The surface covered by the binder, an antibody Fv, lay on the anti-sigma F factor antagonist from Thermoanaerobacteraceae. It consisted of a helical face of glycines, serines and isoleucines, bordered by basic side chains and by loops bearing histidines and acidic residues.

Target sequence: MGAKFSKKDSTLVVKIEGELDHHEAERVKRAIDEEYEKKSCKNMIFELKNLTFMDSSGIGVIIGRYKKVKNNGGKVAIVNANQHLKKVIEVSGLLRIIKCYNSLEEAIKDM

Starting design: VH: EVQLQQSGPELVKPGASVKISCKASGYDSDDFQMNWMKQSPEKSLEWIGEIIIILDKTTDNQKFKAKATLTVDKSSSTAYMQLKSLTSEDSAVYYCARDSLRYWGQGTSVTVSS VL: DIVLTQSPASLAVSLGQRATISCRASESVKSGNSDRLQWYQQKPGQPPKVLIYAASKLFSGVPARFSGSGSGTDFSLNIHPVEEDDIAMYFCQQYKKRPVTFGGGTKLEIK

Modelled complex:
Amino acid sequence: MGAKFSKKDSTLVVKIEGELDHHEAERVKRAIDEEYEKKSCKNMIFELKNLTFMDSSGIGVIIGRYKKVKNNGGKVAIVNANQHLKKVIEVSGLLRIIKCYNSLEEAIKDM
Amino acid sequence: EVQLQQSGPELVKPGASVKISCKASGYDSDDFQMNWMKQSPEKSLEWIGEIIIILDKTTDNQKFKAKATLTVDKSSSTAYMQLKSLTSEDSAVYYCARDSLRYWGQGTSVTVSS
Amino acid sequence: DIVLTQSPASLAVSLGQRATISCRASESVKSGNSDRLQWYQQKPGQPPKVLIYAASKLFSGVPARFSGSGSGTDFSLNIHPVEEDDIAMYFCQQYKKRPVTFGGGTKLEIK
Repeated sequence: MGAKFSKKDSTLVVKIEGELDHHEAERVKRAIDEEYEKKSCKNMIFELKNLTFMDSSGIGVIIGRYKKVKNNGGKVAIVNANQHLKKVIEVSGLLRIIKCYNSLEEAIKDM
Repeated sequence: EVQLQQSGPELVKPGASVKISCKASGYDSDDFQMNWMKQSPEKSLEWIGEIIIILDKTTDNQKFKAKATLTVDKSSSTAYMQLKSLTSEDSAVYYCARDSLRYWGQGTSVTVSS
Repeated sequence: DIVLTQSPASLAVSLGQRATISCRASESVKSGNSDRLQWYQQKPGQPPKVLIYAASKLFSGVPARFSGSGSGTDFSLNIHPVEEDDIAMYFCQQYKKRPVTFGGGTKLEIK
């Protein structure tokens, strides 16, 4: 479906719903970049509660935003991924660079 | 949009090695995975493997694990595939591709002849 | 590995008529809410170009005369009306499981 945004202090919360595949990836990453820049955010949290599918293009959206945020001196986290998505995240290798939390509150605490 | 530029055609002898380059440019070009495909003269396509630059992770099709080695130069956004111990069965067009095979390079023809 | 079998291997169709290409998978390619099947067009001397993703969804910029259908293991690509620009090879490809696999291809010619 797409991305919805909210801001908590200097952290952009990116809520991604439905599927993040090669069709959606290009539109979603551009929307994230515009919002991150417009709101002058430092950190970014991916809220994945309602994300049902993610392929390698979706992994690329997360990796690309990680690099942009890190270059800006910020941190990136993932929250609320379901069991299936947790396995996808683990197999992808994302846990080498991004920490997953079970709640938004836990992630913000580490920001 | 990502653009992928591959190195030129190769004519090589049996038993030799060849190294094919794929340089990415454009939006997010240095953050994405790179896939490699083989297209035989009979036009069948086979996935060789994938390397994800920032994760330093390589996933190989088991069929090609002994044949192909995937590497990356992060500073130039260039992926490489080395094919070794070449035989006539390795003669094909090789493609790089990324973003779930949405963006493709122009192809590199490898011809192995005695 | 998931084996994809295309039929026919070649097809000759008059301008303005319908071309139908079949792709059968050795096991279901459904994952999440969608079938993980793509269709590609490849013209001589060029790399493949994606037409259809998720079995039935058109990629941006692809003419509406291309359509995809099917679910599970049986899929079809339809081209109606066929135009001269459609002379090419057509491939199905699954992205449910690694290794990603392709069908053997179908050559479309104008009669």

Nothing here was measured; every structure and outcome is a computed prediction. Binder residues are marked HC (heavy chain) or LC (light chain), and unmarked residues belong to the target. Numbering runs sequentially along each chain and follows no antibody scheme. Each variant was made from the best design so far, the incumbent, and replaced it only if predicted to bind better.

HC K57→Y in the binder was predicted to make it far poorer than the starting design. The lysine, in CDR-H2, had hydrogen-bonded to the backbone of V91 and rested against S92. The variant could not be placed reliably on the target, but a rigid aromatic ring plausibly could not reach that backbone as a flexible amine did.

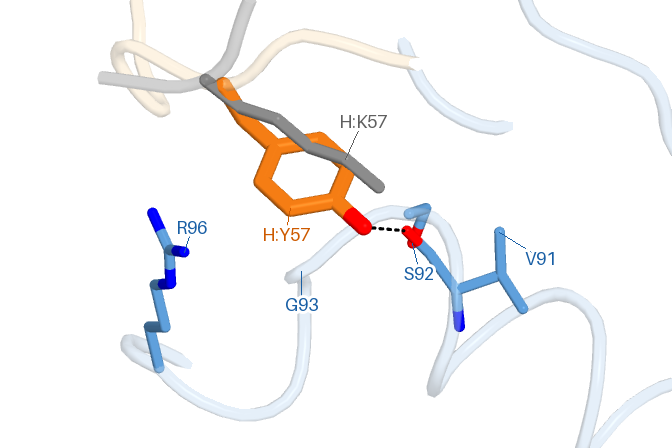
HC K57→Y near V91, S92, G93 and R96, with the old side chain gray, the new one orange and target residues blue. Dashes in these pictures mark polar contacts in a single prediction; a bond that most other predictions lack is treated as absent in the text.

The HC L55→H + HC R102→Q variant was computed to bind much less strongly. The CDR-H2 leucine had nestled among I63, G93 and I97, and the CDR-H3 arginine had hydrogen-bonded to the backbone of H22. No dependable binding mode emerged. A polar histidine may have suited the leucine's nonpolar site poorly, although neither mutation was tested alone.

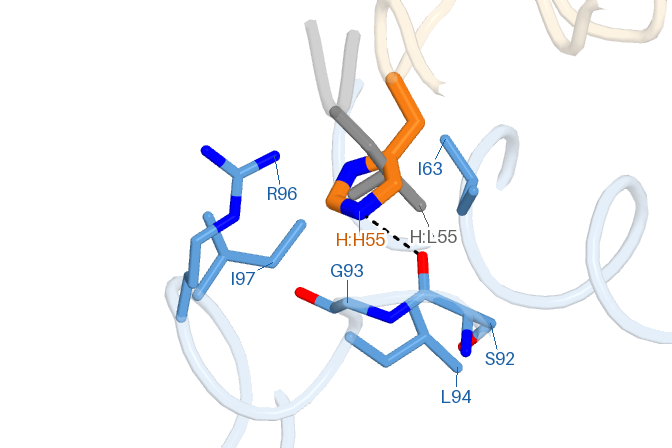
HC L55→H with target residues I63, G93, L94, R96 and I97.

HC D31→P + HC E50→L + HC D99→Y, applied to this binder, was predicted to yield a far looser complex. HC D31 in CDR-H1 had lain against G64, HC E50 in CDR-H2 had grazed S56, and HC D99 in CDR-H3 had made a backbone hydrogen bond to S57 while sitting near the like-charged E26. Any relief of that repulsion was apparently outweighed, but the modelled complex was too uncertain to show how.

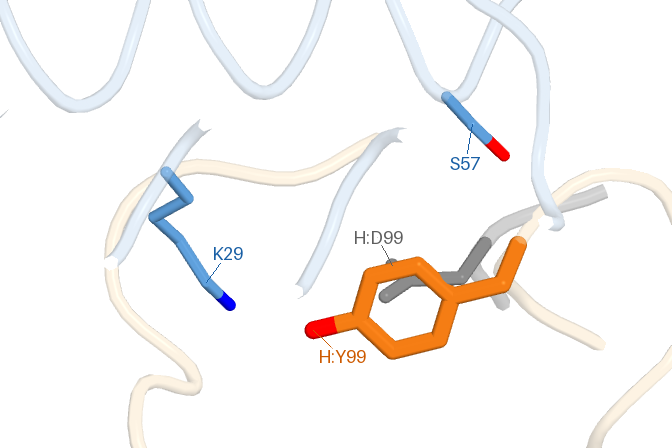
HC D99→Y with target residues K29 and S57.

Carrying LC N33→I, the binder was expected to bind worse than the incumbent. This CDR-L1 asparagine had hydrogen-bonded to E19 through its backbone. Isoleucine could in principle do the same, so its branched side chain may have disturbed the loop, though no trustworthy structure was obtained to confirm this.

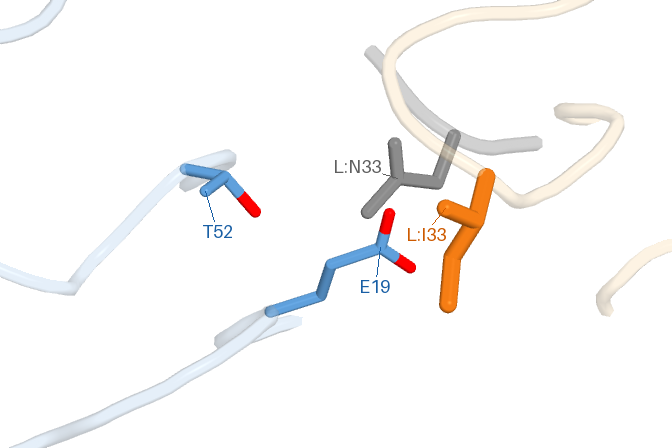
LC N33→I with target residues E19 and T52.

HC Q33→Y + HC D56→W + LC F59→S was predicted to give a poorer binder than the incumbent. The CDR-H1 glutamine had hydrogen-bonded to S56, the CDR-H2 aspartate had only brushed R96, and the CDR-L2 phenylalanine had leaned on H22. The variant's position on the target was unresolved, leaving crowding near S56 and lost packing at H22 as possible causes.

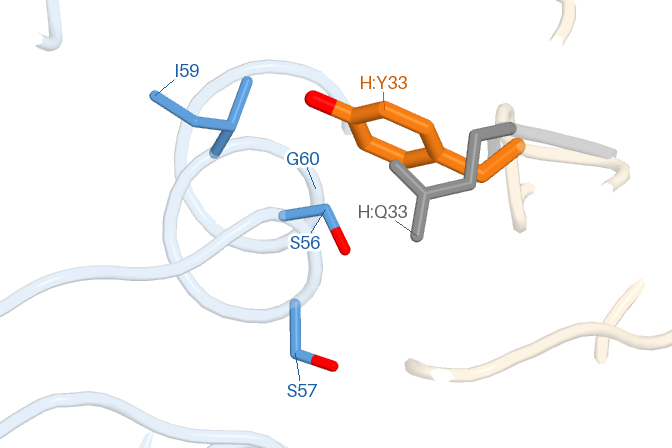
HC Q33→Y with target residues S56, S57, I59 and G60.

The HC I54→F + HC R102→V variant was predicted to bind more strongly, and it became the incumbent. In CDR-H2, phenylalanine kept the isoleucine's contacts with I63, Y66 and K67 and also reached I97, suggesting that it filled this largely nonpolar patch better. Valine replaced the arginine's hydrogen bond to H22 with packing. The binder also shifted: HC I52 met S92, HC E50 bonded to S56 and HC D99 escaped E26, while HC S100 lost some contacts. Neither mutation could be credited alone.

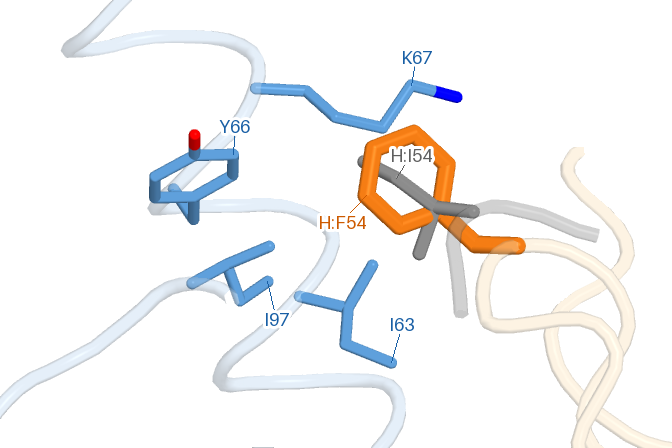
HC I54→F with target residues I63, Y66, K67 and I97.

HC Y103→L + LC Y53→D, applied to the new incumbent, yielded a looser binder in the prediction. The CDR-H3 tyrosine had rested on H22, whereas leucine made no lasting contact. The LC framework tyrosine had covered H23; aspartate instead hydrogen-bonded to H22 but came close to D21. Lost aromatic packing and repulsion between the acids may both have contributed.

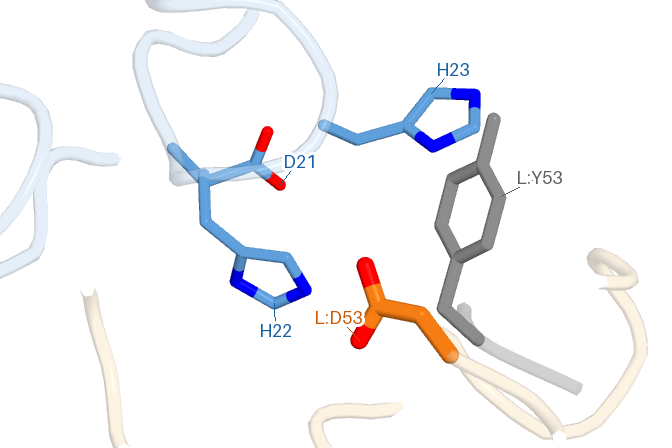
LC Y53→D with target residues D21, H22 and H23.

Carrying HC Y27→Q + HC I52→L, the binder was predicted to bind worse. The CDR-H1 tyrosine had hydrogen-bonded to R30, and glutamine found no stable partner. In CDR-H2, leucine touched S92 as isoleucine had. The lost hydrogen bond was the more evident cost, although the pairing left this unproven.

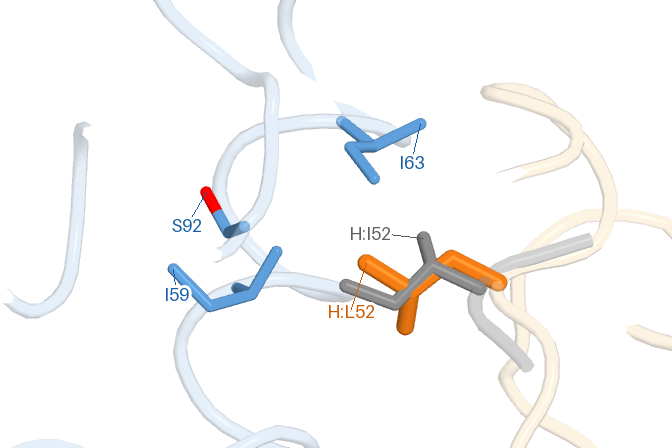
HC I52→L with target residues I59, I63 and S92.

HC D99→T in the binder was expected to make it poorer than the incumbent. Aspartate had packed against H22, while threonine only skimmed H22, E26 and S57. The neighbouring HC S100 exchanged its hydrogen bond to the H22 backbone for one to S57, suggesting that aspartate helped seat CDR-H3 against the histidine loop.

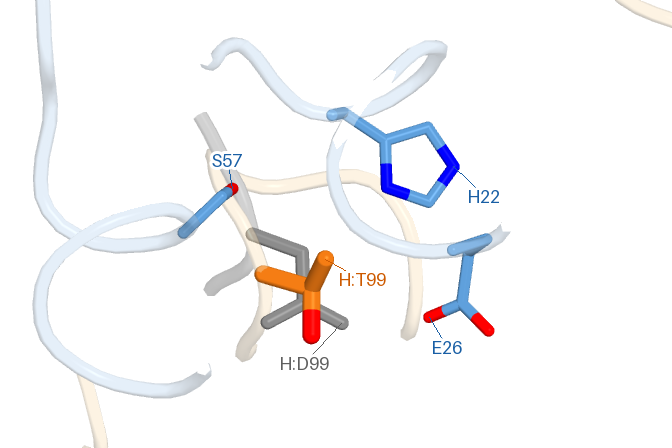
HC D99→T with target residues H22, E26 and S57.

The HC F32→H + LC S34→N + LC F59→E variant was computed to bind more strongly and was carried forward. In CDR-H1, the phenylalanine's packing against I63 gave way to a hydrogen bond from histidine to K67. In CDR-L1, the longer asparagine hydrogen-bonded to E19, which serine had scarcely reached. Glutamate gave up the LC phenylalanine's packing against H23. Polar partners for the target's charged border may explain the gain, but the individual contributions were not separated.

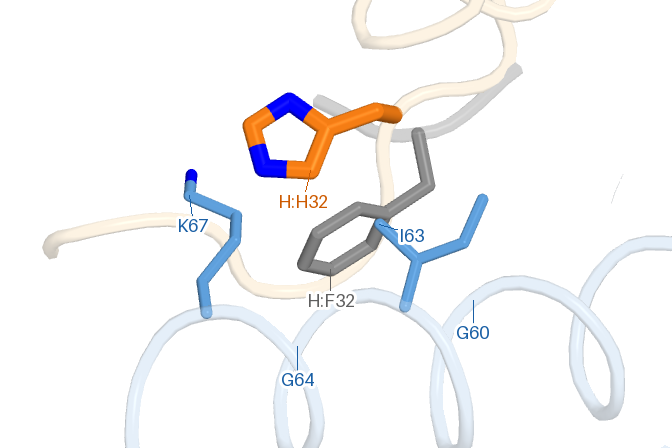
HC F32→H with target residues G60, I63, G64 and K67.

LC N33→F, applied to this design, yielded a binder predicted to be equivalent, and it was not kept. The backbone hydrogen bond to E19 disappeared and the ring settled against T52, apparently an even trade. Isoleucine had fared worse here, perhaps because of its shape or because LC N34 had not yet been present to hold E19.

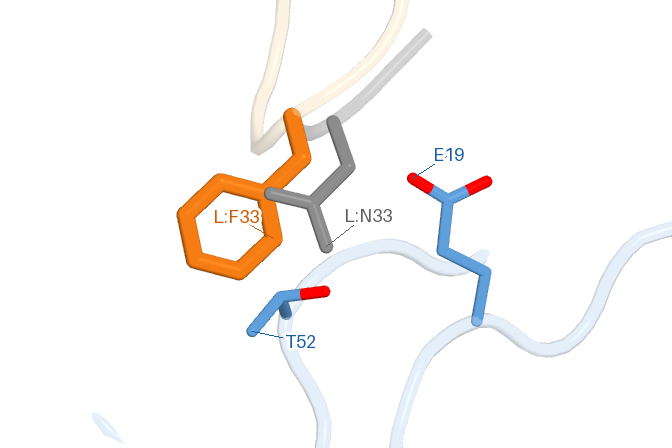
LC N33→F with target residues E19 and T52.

Carrying HC Y27→Q + HC D31→Y, the binder was expected to bind like the incumbent, which stayed in place. By now HC Y27 had no persistent contact and HC D31 only grazed S57 and G60. Neither replacement engaged the target, so there seemed little to lose or gain.

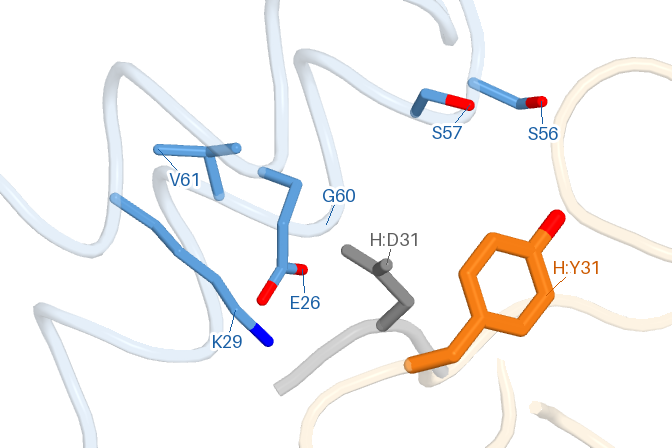
HC D31→Y with target residues including E26, K29, S57 and G60.

HC Y27→T + LC E59→Q was predicted to leave the binder on par with the incumbent and was not adopted. Threonine, like tyrosine, made no steady contact. Glutamine gained a hydrogen bond to H23, while elsewhere HC D30 lost both its packing against G64 and R65 and its unfavourable approach to D33. These changes may have offset one another.

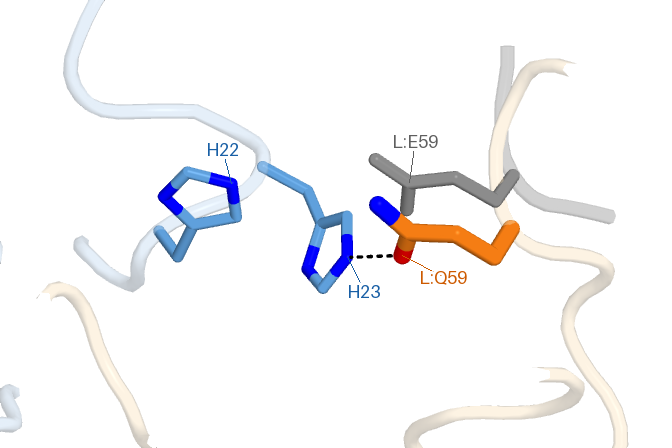
LC E59→Q with target residues H22 and H23.

The HC D30→E + HC M34→I variant was expected to bind more strongly and took over as incumbent. The CDR-H1 aspartate had formed a salt bridge with R65 but sat near the acidic D33. The longer glutamate paired with K67 instead, as did HC D31, while HC H32 let go of that lysine and HC F54 lost I97. Better charge pairing was a plausible cause. HC position 34 had no stable target contact with either side chain, but an effect on loop shape could not be excluded.

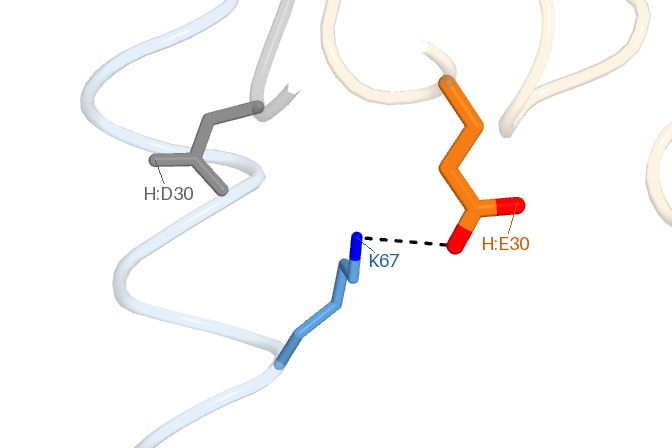
HC D30→E beside target residue K67, with the old binder laid onto the new pose.

HC I52→L, now applied alone, yielded a binder computed to match the incumbent and was not retained. Leucine moved from S92 to I63, while HC L55 lost its own contact with I63, so packing seemed merely redistributed. This pointed toward HC Y27→Q as the cause of the earlier paired loss, although the background had since changed.

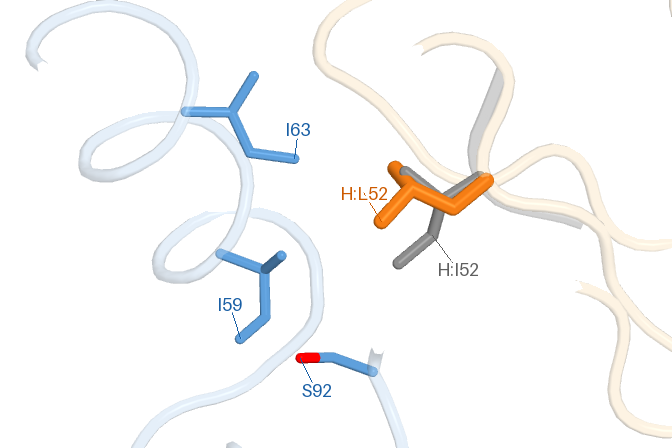
HC I52→L with target residues I59, I63 and S92.

Carrying HC I53→P, the binder was predicted to bind better and became the incumbent. Neither side chain at this CDR-H2 position held a contact with the target, so the effect was presumably indirect. Proline restricts the backbone and may have positioned the adjacent HC F54, which regained I97. Further away, HC D99 gained a hydrogen bond to S56 as HC S100 lost its bonds to D55 and S56.

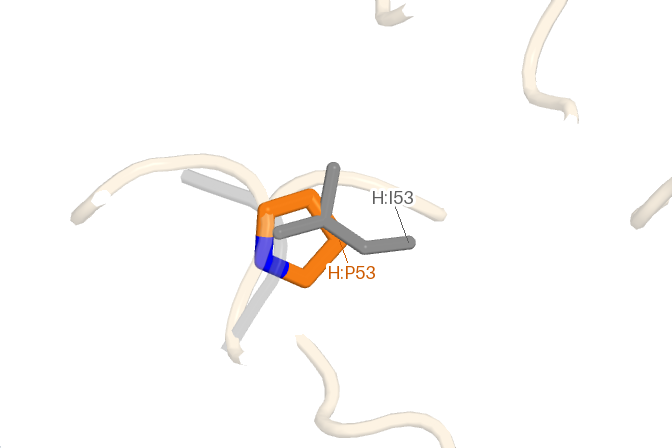
HC I53→P, with no target residue close enough to be drawn.

HC D31→Q + HC F54→W + LC Y53→S was predicted to give a far poorer binder than the incumbent. Neutral glutamine lost the salt bridge to K67. Tryptophan kept I63 but left Y66, K67 and I97 for I59 and the backbone of S92, suggesting that it was too large for the phenylalanine's site. Serine hydrogen-bonded to H23 but lacked the tyrosine's packing against H22 and H23. Any of these losses could have contributed.

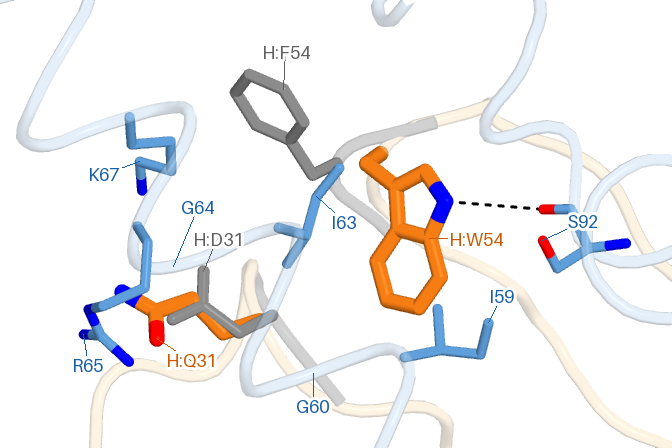
HC F54→W and HC D31→Q with target residues including I59, I63, G64, K67 and S92.

The best design overall was the incumbent established by HC I53→P, and it was predicted to bind far better than the start. It carried HC D30→E + HC F32→H + HC M34→I + HC I53→P + HC I54→F + HC R102→V + LC S34→N + LC F59→E, and its interface was modelled with confidence.

Final design: VH: EVQLQQSGPELVKPGASVKISCKASGYDSEDHQINWMKQSPEKSLEWIGEIIPFLDKTTDNQKFKAKATLTVDKSSSTAYMQLKSLTSEDSAVYYCARDSLVYWGQGTSVTVSS VL: DIVLTQSPASLAVSLGQRATISCRASESVKSGNNDRLQWYQQKPGQPPKVLIYAASKLESGVPARFSGSGSGTDFSLNIHPVEEDDIAMYFCQQYKKRPVTFGGGTKLEIK

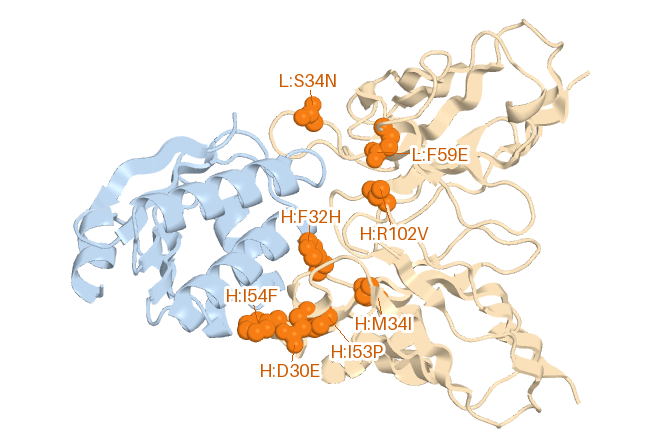
The whole final complex, with the target pale blue, the binder pale orange and side chains that differ from the start as orange spheres.

The predictions favoured a hydrophobic CDR-H2 over I63, Y66 and I97, with phenylalanine at HC 54, leucine at HC 55 and proline beside them at HC 53, plus lysine at HC 57 to reach the backbone of V91. Around this core they favoured complementary polar groups: acids at HC 30 and HC 31 for K67, an acid at HC 28 for K29, and LC N34 and LC R36 for E19. Aspartate at HC 99 engaged S56, while HC V102 covered H22 and the aromatic LC Y53 lay against H22 and H23.

The clearest choices to avoid, each tested alone, were tyrosine at HC 57, threonine at HC 99 and isoleucine at LC 33. Histidine at HC 55, tryptophan at HC 54 and small polar or acidic residues at LC 53 were also disfavoured, though only in combination with other mutations. In the later designs, changes at HC 27, leucine at HC 52 and glutamine at LC 59 made little difference to predicted binding.